The binder covered a mostly helical surface on a haloacid dehalogenase from Candidatus Magasanikbacteria, where acidic and basic side chains lay among small hydrophobic patches. It was a nanobody, using its three binding loops, CDR1, CDR2 and CDR3.

Target sequence: MAKNLIGKKPTVVFDFDNTLFDAMQLKFLFRAIAQANGFSDEQSRAFYSAARNEQDGIIAITLARYVDEVRRRCQVEGRNIDEIATGAVVGEIQKKGAGLLLSGARELLEFCQQKKLNYYLLSLGVRDWQLEKMRWVKIDKIFSDKNTVFTVKENGGKAEALRALFGADFTGKNTVLFNDRADESAELLLAFNDLVVFLRRDTRDERSSGEKVMANLRADYEDRIVIADGLLELLKIFKKYVS

Starting nanobody: EVQLVESGGGLVQAGDSLRLSCTASGRIPTAYLLAWFRQAPGKEREFVSVISRLFDSTDYADSVRGRFSISADSAKNTVYLQMNSLKPEDTAVYYCAVIRLRAYSTTYREEDVVHWGQGTQVTVSS

This is the structural model for those sequences.
């Protein structure tokens, strides 16, 4: 028997990276910074993992942290980072950043505005960096301090952020989360028995996108999980609840 | 309430193999982790092995890596621990456990265990 977990005016929570914003493509663009300083493609990818390491008690990746890792690697080789070439590549990344809103994201946000839904951004990451990416894609005016929460894994991640936002007794009633990661989605669905997740499957995420993983999520959560390869398809399904 | 029942423990000699089984009384969502812990006499309970059925992946404590193998049979609601090349230091009570998934985590803490089995004794004589 299917549960009716979503009313006609649900609360909506949005993940940002790889849900609304193409963080996977941005990760790809970072490689040009290392390559402009003479590092190989393999090194460029390794530097991303290294820059994501804990710094000052925070595990996160930012453009600034990636540049710092490249600078450190240059110093290990006895040379200085090429400031002019690096600056030019960073500028080009910022220009390309305007195109990194995922297809269907603006339509989904406009639908929430048109229906006057309560909606929030909940993002794992460094506040100023996440805000910069939001400015690139011009959704920064949609999300103010009142409806935006930034957190990091070290602060208990998104589960603790949801409890802080909606109360210690939050169960996910009448709440929809748009997300991309299977592991994080499964964790949140286990933590909040009434939560519904709309999962954007990103086939570039080899671990999270496999057909077996998707089948397991559907079997575990049934009508509490909705999976599609794009936000427009998720929006089509979501509209059926909100009318 | 889900109950976990271990079986397959016993007395064996060093170098022998033994297979433990843990059967759940009902279906456990694949997002939960299934694990084995053990407690040797006079020691704290320690992690042995874990399987994620959601991601089809396994992990092992360094002390057993290469000798022990964890697997699951979803049709039977059963998780197995194949223990090869047993040593006297493997002597312990072995516990089956269901662990809450923590995204981005590579550690397996007792505080995340939501169900424990009763335990089965494994004794390895020299």
């Amino acid at each position: 028997m299917a549960k009716n977990l979503i009313g006609k005016k649900p609360t909506v929570v949005f993940d940002f990276d790889n849900t609304l914003f193409d963080a996977m493509q941005l990760k790809f663009l970072f490689r040009a910074i290392a390559q402009a300083n003479g590092f190989s493609d393999e090194q460029s990818r390794a530097f991303y993992s290294a820059a994501r390491n804990e710094q000052d008690g925070i595990i996160a990746i930012t453009l600034a942290r990636y540049v710092d890792e490249v600078r450190r690697r240059c110093q290990v080789e006895g040379r200085n980072i090429d400031e002019i070439a690096t600056g030019a590549v960073v500028g080009e990344i910022q220009k390309k950043g305007a195109g990194l809103l995922l297809s269907g994201a603006r339509e989904l946000l406009e639908f929430c505005q048109q229906k006057k839904l309560n909606y929030y951004l909940l993002s794992l990451g460094v506040r100023d960096w996440q805000l910069e990416k939001m400015r690139w894609v011009k959704i920064d005016k949609i999300f103010s301090d009142k409806n935006t929460v930034f957190t990091v894994k070290e602060n208990g991640g998104k589960a603790e952020a949801l409890r802080a936002l909606f109360g210690a007794d939050f169960t996910g009633k009448n709440t929809v989360l748009f997300n991309d990661r299977a592991d994080e989605s499964a964790e949140l669905l286990l933590a909040f028995n009434d939560l519904v997740v709309f999962l954007r499957r990103d086939t570039r995420d080899e671990r999270s996108s496999g057909e077996k993983v998707m089948a397991n999520l559907r079997a575990d959560y049934e009508d509490r999980i909705v999976i599609a390869d794009g936000l427009l398809e998720l929006l089509k399904i979501f509209k059926k609840y909100v009318s | 309430e889900v109950q976990l029942v271990e079986s397959g423990g016993g007395l064996v000699q060093a170098g022998d193999s033994l297979r433990l089984s843990c059967t759940a009384s009902g279906r456990i969502p694949t997002a939960y982790l299934l694990a084995w812990f053990r407690q040797a006499p006079g020691k704290e309970r320690e992690f042995v092995s874990v399987i994620s059925r959601l991601f089809d992946s396994t992990d092992y404590a360094d002390s057993v890596r290469g000798r022990f193998s964890i697997s699951a049979d979803s049709a039977k609601n059963t998780v197995y621990l194949q223990m090869n090349s047993l040593k006297p230091e493997d002597t312990a009570v072995y516990y089956c456990a269901v662990i809450r998934l923590r995204a981005y985590s590579t550690t397996y803490r007792e505080e995340d265990v939501v169900h424990w089995g009763q335990g089965t004794q494994v004794t390895v004589s020299s």

Numbering runs sequentially along each chain, without an antibody scheme. Below, residues numbered 124 or higher are the target's, and the rest are the binder's. CDR1 lay by the target's Leu190 and Asp220, CDR2 by Arg207, Lys212 and Val213, and CDR3 by Lys153 and the stretch from Arg181 to Glu187.

All structures and outcomes were computed, and none was confirmed by experiment. Each variant was compared with the template, the best design up to that point.

## Variant 1: positions 29, 53 and 55

With leucine in place of Pro29, lysine in place of Arg53 and aspartate in place of Phe55, the nanobody was predicted to bind better. Phe55 had rested against the target's Ala182, Asp183, Arg207 and Val213, whereas aspartate formed a salt bridge with Arg207, a plausible source of the gain. Positions 29 and 53 kept their contacts with Asp220 and Asn216, while the binder's Arg27 gained a hydrogen bond to the Ala219 backbone. No edit was isolated, and all three entered the template.

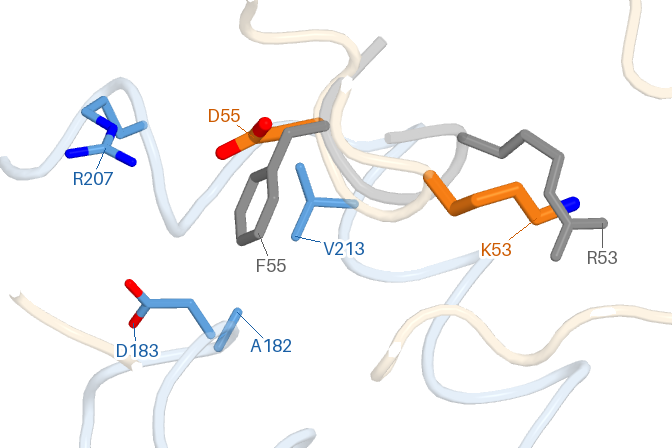
Aspartate in place of Phe55 and lysine in place of Arg53 near Asp183, Arg207 and Val213, with old side chains gray, new ones orange and target residues blue. Throughout, dashed lines are the polar contacts of just the one model drawn; some don't hold up in repeat predictions, and the text doesn't count them.

## Variant 2: positions 29, 30 and 105

Serine in place of both Leu29 and Thr30, with valine in place of Ser105, left predicted binding essentially unchanged. Ser29 only grazed the target, and Val105 lost a faint contact with Lys153. Ser30 preserved threonine's hydrogen bonds to Asp220, which may have mattered more than the lost packing. The template stayed.

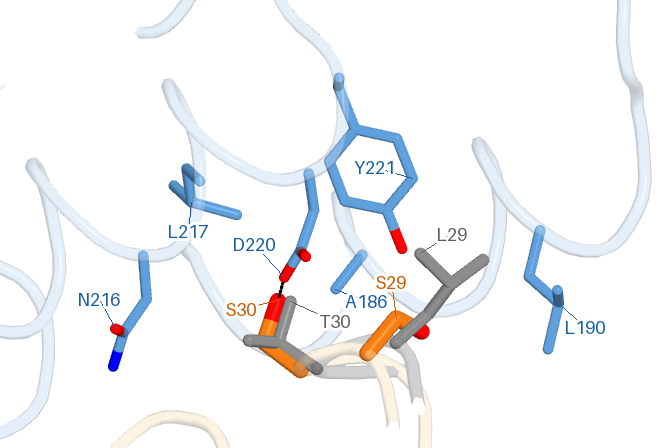
Serine in place of Thr30 and Leu29, near the target's Asn216, Asp220 and Tyr221.

## Variant 3: positions 54, 101 and 103

Methionine in place of Leu54, isoleucine in place of Leu101 and glycine in place of Ala103 were predicted to make binding far worse. Leu54 had nestled among the target's Ala182, Asp183, Val213 and Leu217, while Leu101 and Ala103 both touched Asp183. The variant could not be placed reliably, so any loss of fit at these sites remained conjecture.

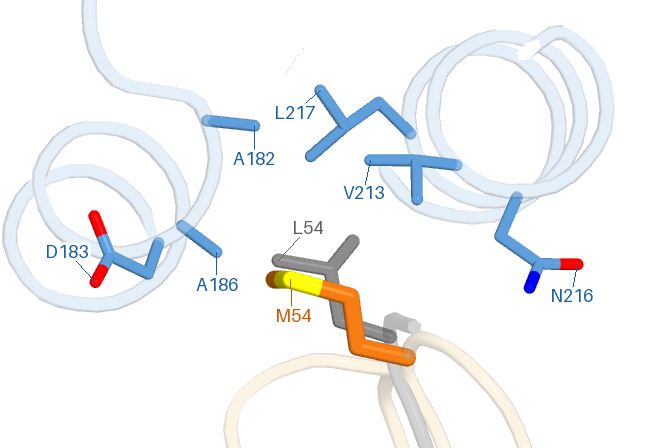
Methionine in place of Leu54, with the target's Ala182, Val213 and Leu217.

## Variant 4: positions 32, 55 and 101

Arginine in place of Tyr32, glycine in place of Asp55 and aspartate in place of Leu101 gave what was expected to be a much weaker binder. No dependable pose emerged. The edits removed a ring from the target's Leu190 and the partner of Arg207, and introduced a negative charge where Asp183 could repel it.

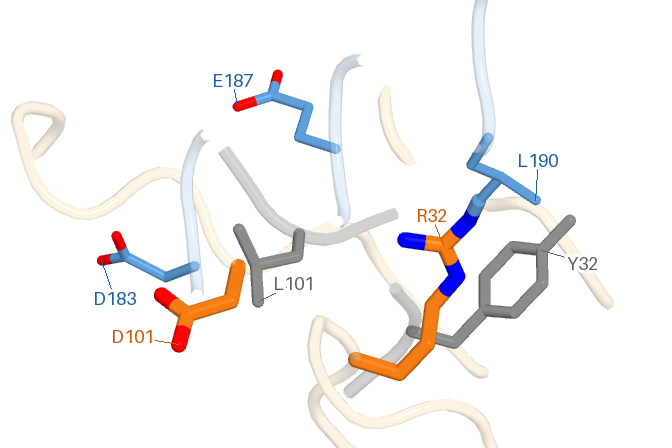
Aspartate in place of Leu101 and arginine in place of Tyr32, with the target's Asp183, Glu187 and Leu190.

## Variant 5: positions 27 and 29

Predicted binding was reduced by methionine in place of Arg27 and tryptophan in place of Leu29. Tryptophan lay against the target's Asp220, as leucine had. Uncharged methionine lost arginine's salt bridge to Asp220 and its hydrogen bond to Ala219, the likelier cause of the decline.

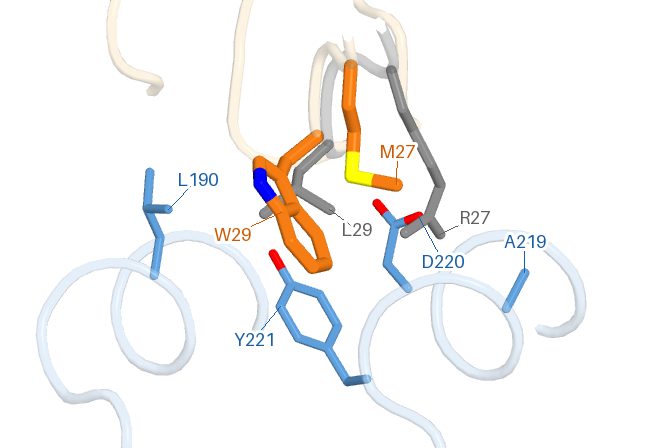
Tryptophan in place of Leu29 and methionine in place of Arg27, near the target's Ala219 and Asp220.

## Variant 6: positions 102, 104 and 105

With lysine in place of Arg102, proline in place of Tyr104 and aspartate in place of Ser105, the design was predicted to bind far more weakly. Its position on the target was uncertain. Arg102 and Ser105 had made only slight contact, but Tyr104 had packed against Leu124, Arg181 and Glu184 and hydrogen-bonded to Arg181. Proline lacks that reach and may also have distorted CDR3.

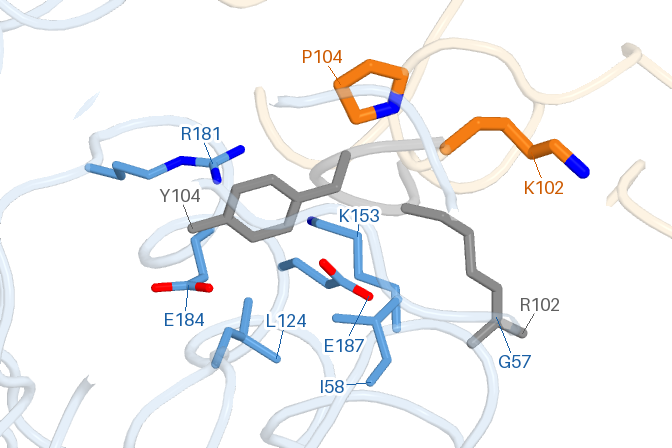
Proline in place of Tyr104 and lysine in place of Arg102, with the target's Leu124, Arg181 and Glu187.

## Variant 7: positions 57 and 104

Tryptophan in place of Ser57 and valine in place of Tyr104 sharply reduced predicted binding. Trp57 reached the target's Arg207 from a position with no steady contact before. Short Val104 touched only Lys153, giving up all of tyrosine's partners, a loss that probably outweighed the new packing.

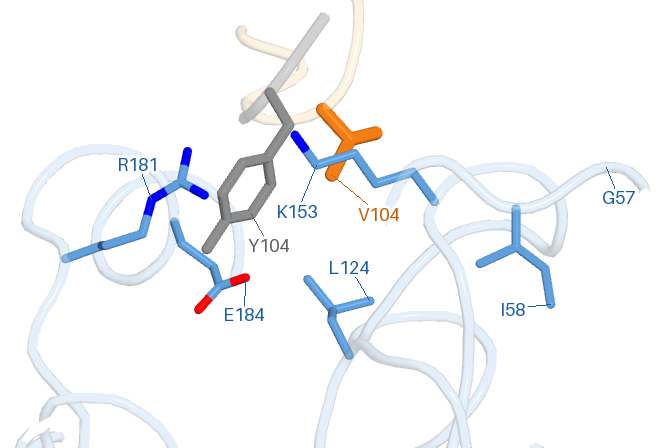
Valine in place of Tyr104, among the target's Leu124, Lys153, Arg181 and Glu184.

## Variant 8: positions 30 and 99

Serine in place of Thr30 and valine in place of Ile99 improved predicted binding. Serine again kept the hydrogen bonds to the target's Asp220 while shedding threonine's packing, and neither residue at 99 made steady contact. The contacts did not explain the gain. Both edits joined the template.

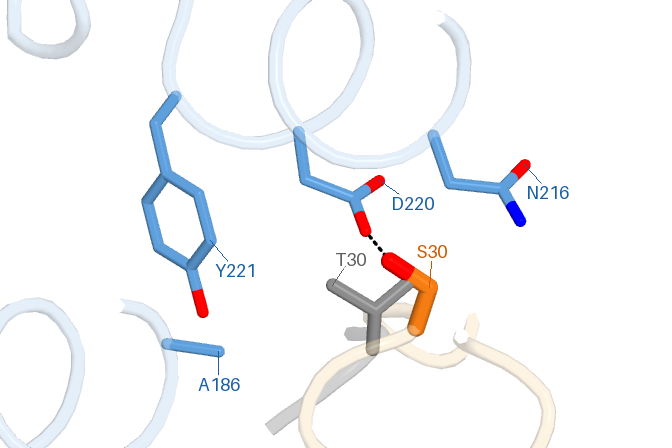
Serine in place of Thr30, beside the target's Asn216 and Asp220.

## Variant 9: positions 27, 29 and 54

A variant with lysine in place of Arg27, serine in place of Leu29 and phenylalanine in place of Leu54 was predicted to bind much worse. No trustworthy pose was found. Ser29 had been tolerated in variant 2, so suspicion fell on lysine's shorter reach toward the target's Asp220, or on a ring crowding leucine's site by Val213 and Leu217.

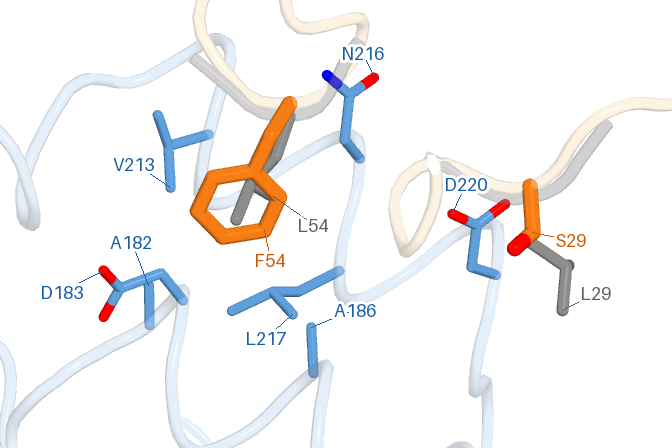
Phenylalanine in place of Leu54 and serine in place of Leu29, with the target's Val213, Leu217 and Asp220.

## Variant 10: positions 30 and 55

Threonine in place of Ser30 and tyrosine in place of Asp55 yielded a design expected to be a weaker binder. In this template, Asp55 only brushed the target's Arg207 and Val213. Tyrosine packed against both and hydrogen-bonded to Asp183, while threonine regained contact with Asn216. The added contacts left the decline unexplained.

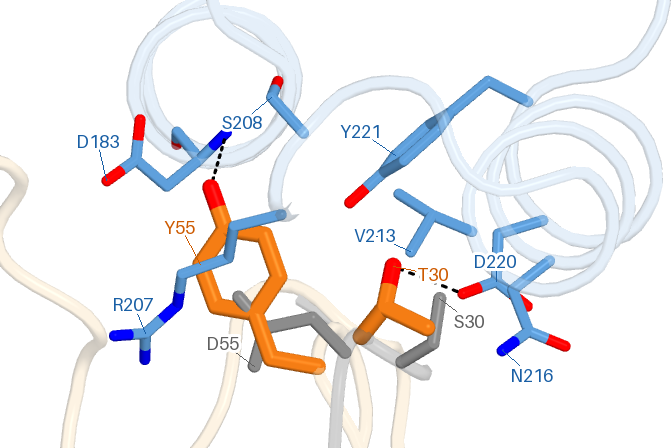
Threonine in place of Ser30 and tyrosine in place of Asp55, with the target's Asp183, Arg207 and Asp220.

## Variant 11: positions 30, 31 and 104

Histidine in place of Ser30, valine in place of Ala31 and tryptophan in place of Tyr104 reduced predicted binding. His30 added a hydrogen bond to the target's Asn216, Val31 extended to Leu190, and Trp104 kept most of tyrosine's contacts. All three side chains were larger, so crowding was possible, though the contacts showed no clear cause.

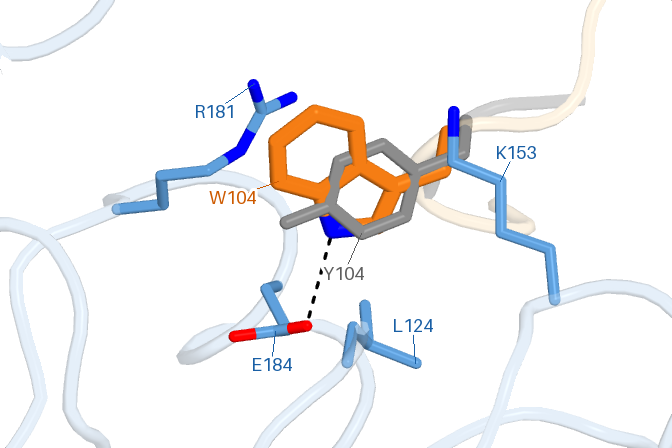
Tryptophan in place of Tyr104, among the target's Leu124, Lys153, Arg181 and Glu184.

## Variant 12: positions 27, 54 and 103

With asparagine in place of both Arg27 and Ala103, and methionine in place of Leu54, the nanobody was predicted to bind far worse. Its placement was unreliable. Asn27 could not form a salt bridge with the target's Asp220, and Asn103 may have been too bulky beside Asp183 and Glu184. Met54 again came with other edits, so its share was unknown.

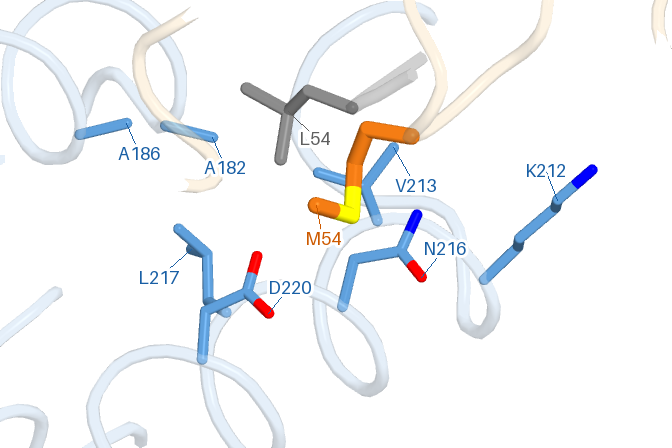
Methionine in place of Leu54, overlaid on the template's pose near the target's Ala182, Val213 and Leu217.

## Variant 13: positions 55, 56 and 104

Predicted binding fell steeply with glutamate in place of Asp55, asparagine in place of Asp56 and valine in place of Tyr104. The model settled on no convincing arrangement. Glutamate kept its charge, but Asn56 removed the one paired with the target's Lys212, and valine again removed the ring beside Leu124 and Arg181. Either loss could have contributed.

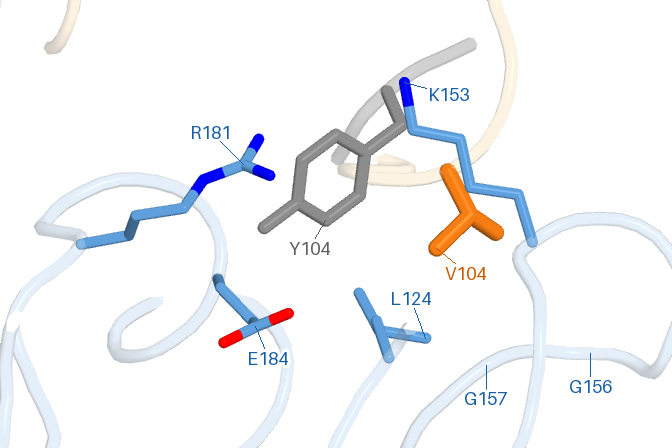
Valine in place of Tyr104, with the target's Leu124, Lys153 and Arg181.

## Variant 14: positions 30 and 55

Threonine in place of Ser30 and phenylalanine in place of Asp55 were predicted to weaken binding greatly. The ring regained its starting contacts, but the binder's Leu54 lost the target's Ala182 and Asp183, suggesting competition for space. Only position 55 differed from variant 10, so tyrosine was the less costly ring, perhaps because its hydroxyl could bond to Asp183.

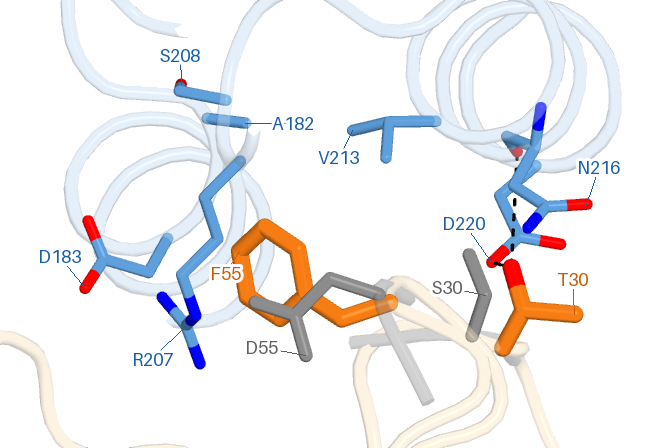
Threonine in place of Ser30 and phenylalanine in place of Asp55, with the target's Ala182, Asp183, Arg207 and Asp220.

## Variant 15: positions 31, 34 and 53

With glycine in place of Ala31, methionine in place of Leu34 and arginine in place of Lys53, the design was predicted to bind more tightly. Position 31 traded packing against the target's Ala186 for a backbone hydrogen bond to Tyr221, which glycine's flexibility may have allowed. Position 34 stayed off the interface, and Arg53 kept the backbone bond to Asn216. The three were carried forward together, their separate effects unknown.

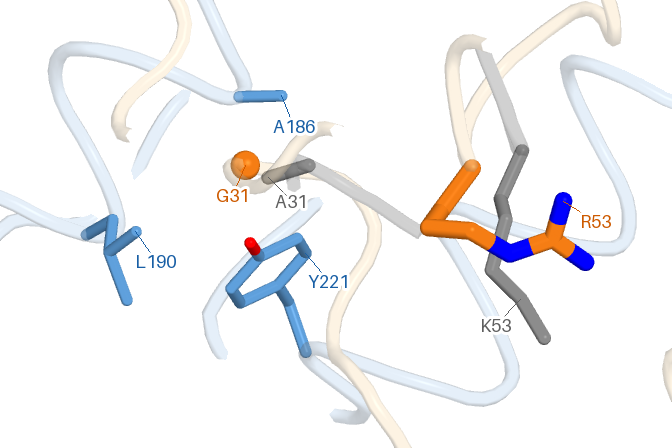
Glycine in place of Ala31 and arginine in place of Lys53, with the target's Ala186, Leu190 and Tyr221.

## Variant 16: positions 33, 105 and 111

Alanine in place of Leu33, valine in place of Ser105 and serine in place of Glu111 made predicted binding worse. None of these positions touched the target steadily before or after, so any effect was presumably indirect, perhaps through loop support.

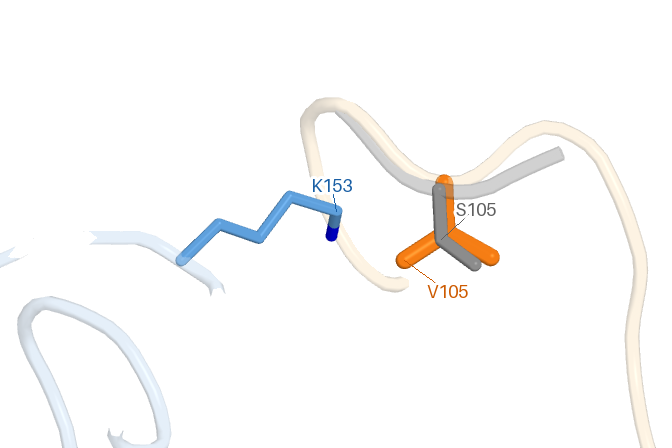
Valine in place of Ser105, near the target's Lys153.

## What the predictions favored

Variant 15 was the best design, predicted to bind far better than the start, although its modelled interface was only moderately certain. It differed from the start by Leu29, Ser30, Gly31, Met34, Asp55 and Val99.

Final nanobody: EVQLVESGGGLVQAGDSLRLSCTASGRILSGYLMAWFRQAPGKEREFVSVISRLDDSTDYADSVRGRFSISADSAKNTVYLQMNSLKPEDTAVYYCAVVRLRAYSTTYREEDVVHWGQGTQVTVSS

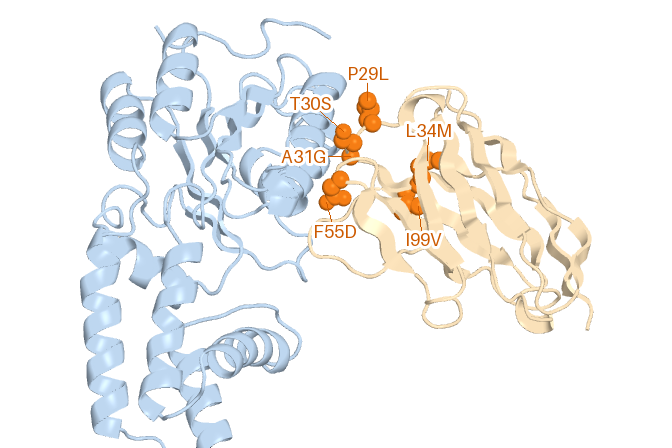
The final complex, with the target pale blue, the binder pale orange and side chains that differ from the start as orange spheres.

Because edits came in groups, each preference was an inference. The predictions favored complementary charges, with the binder's Arg27 facing Asp220, Asp55 facing Arg207 and Asp56 facing Lys212. They favored small residues at 30 and 31, hydrogen-bonding to the target's Asp220 and Tyr221.

For packing, they favored leucine at 54 against Val213 and Leu217, and tyrosine at 104 against Leu124, Lys153 and Arg181. Tyr32 on Leu190, and Leu101 and Ala103 on Asp183, also survived every template. The changes to avoid, on these predictions, were removing the paired charges, putting a ring at 55, enlarging positions 30 and 31 together, and replacing Leu54 or Tyr104.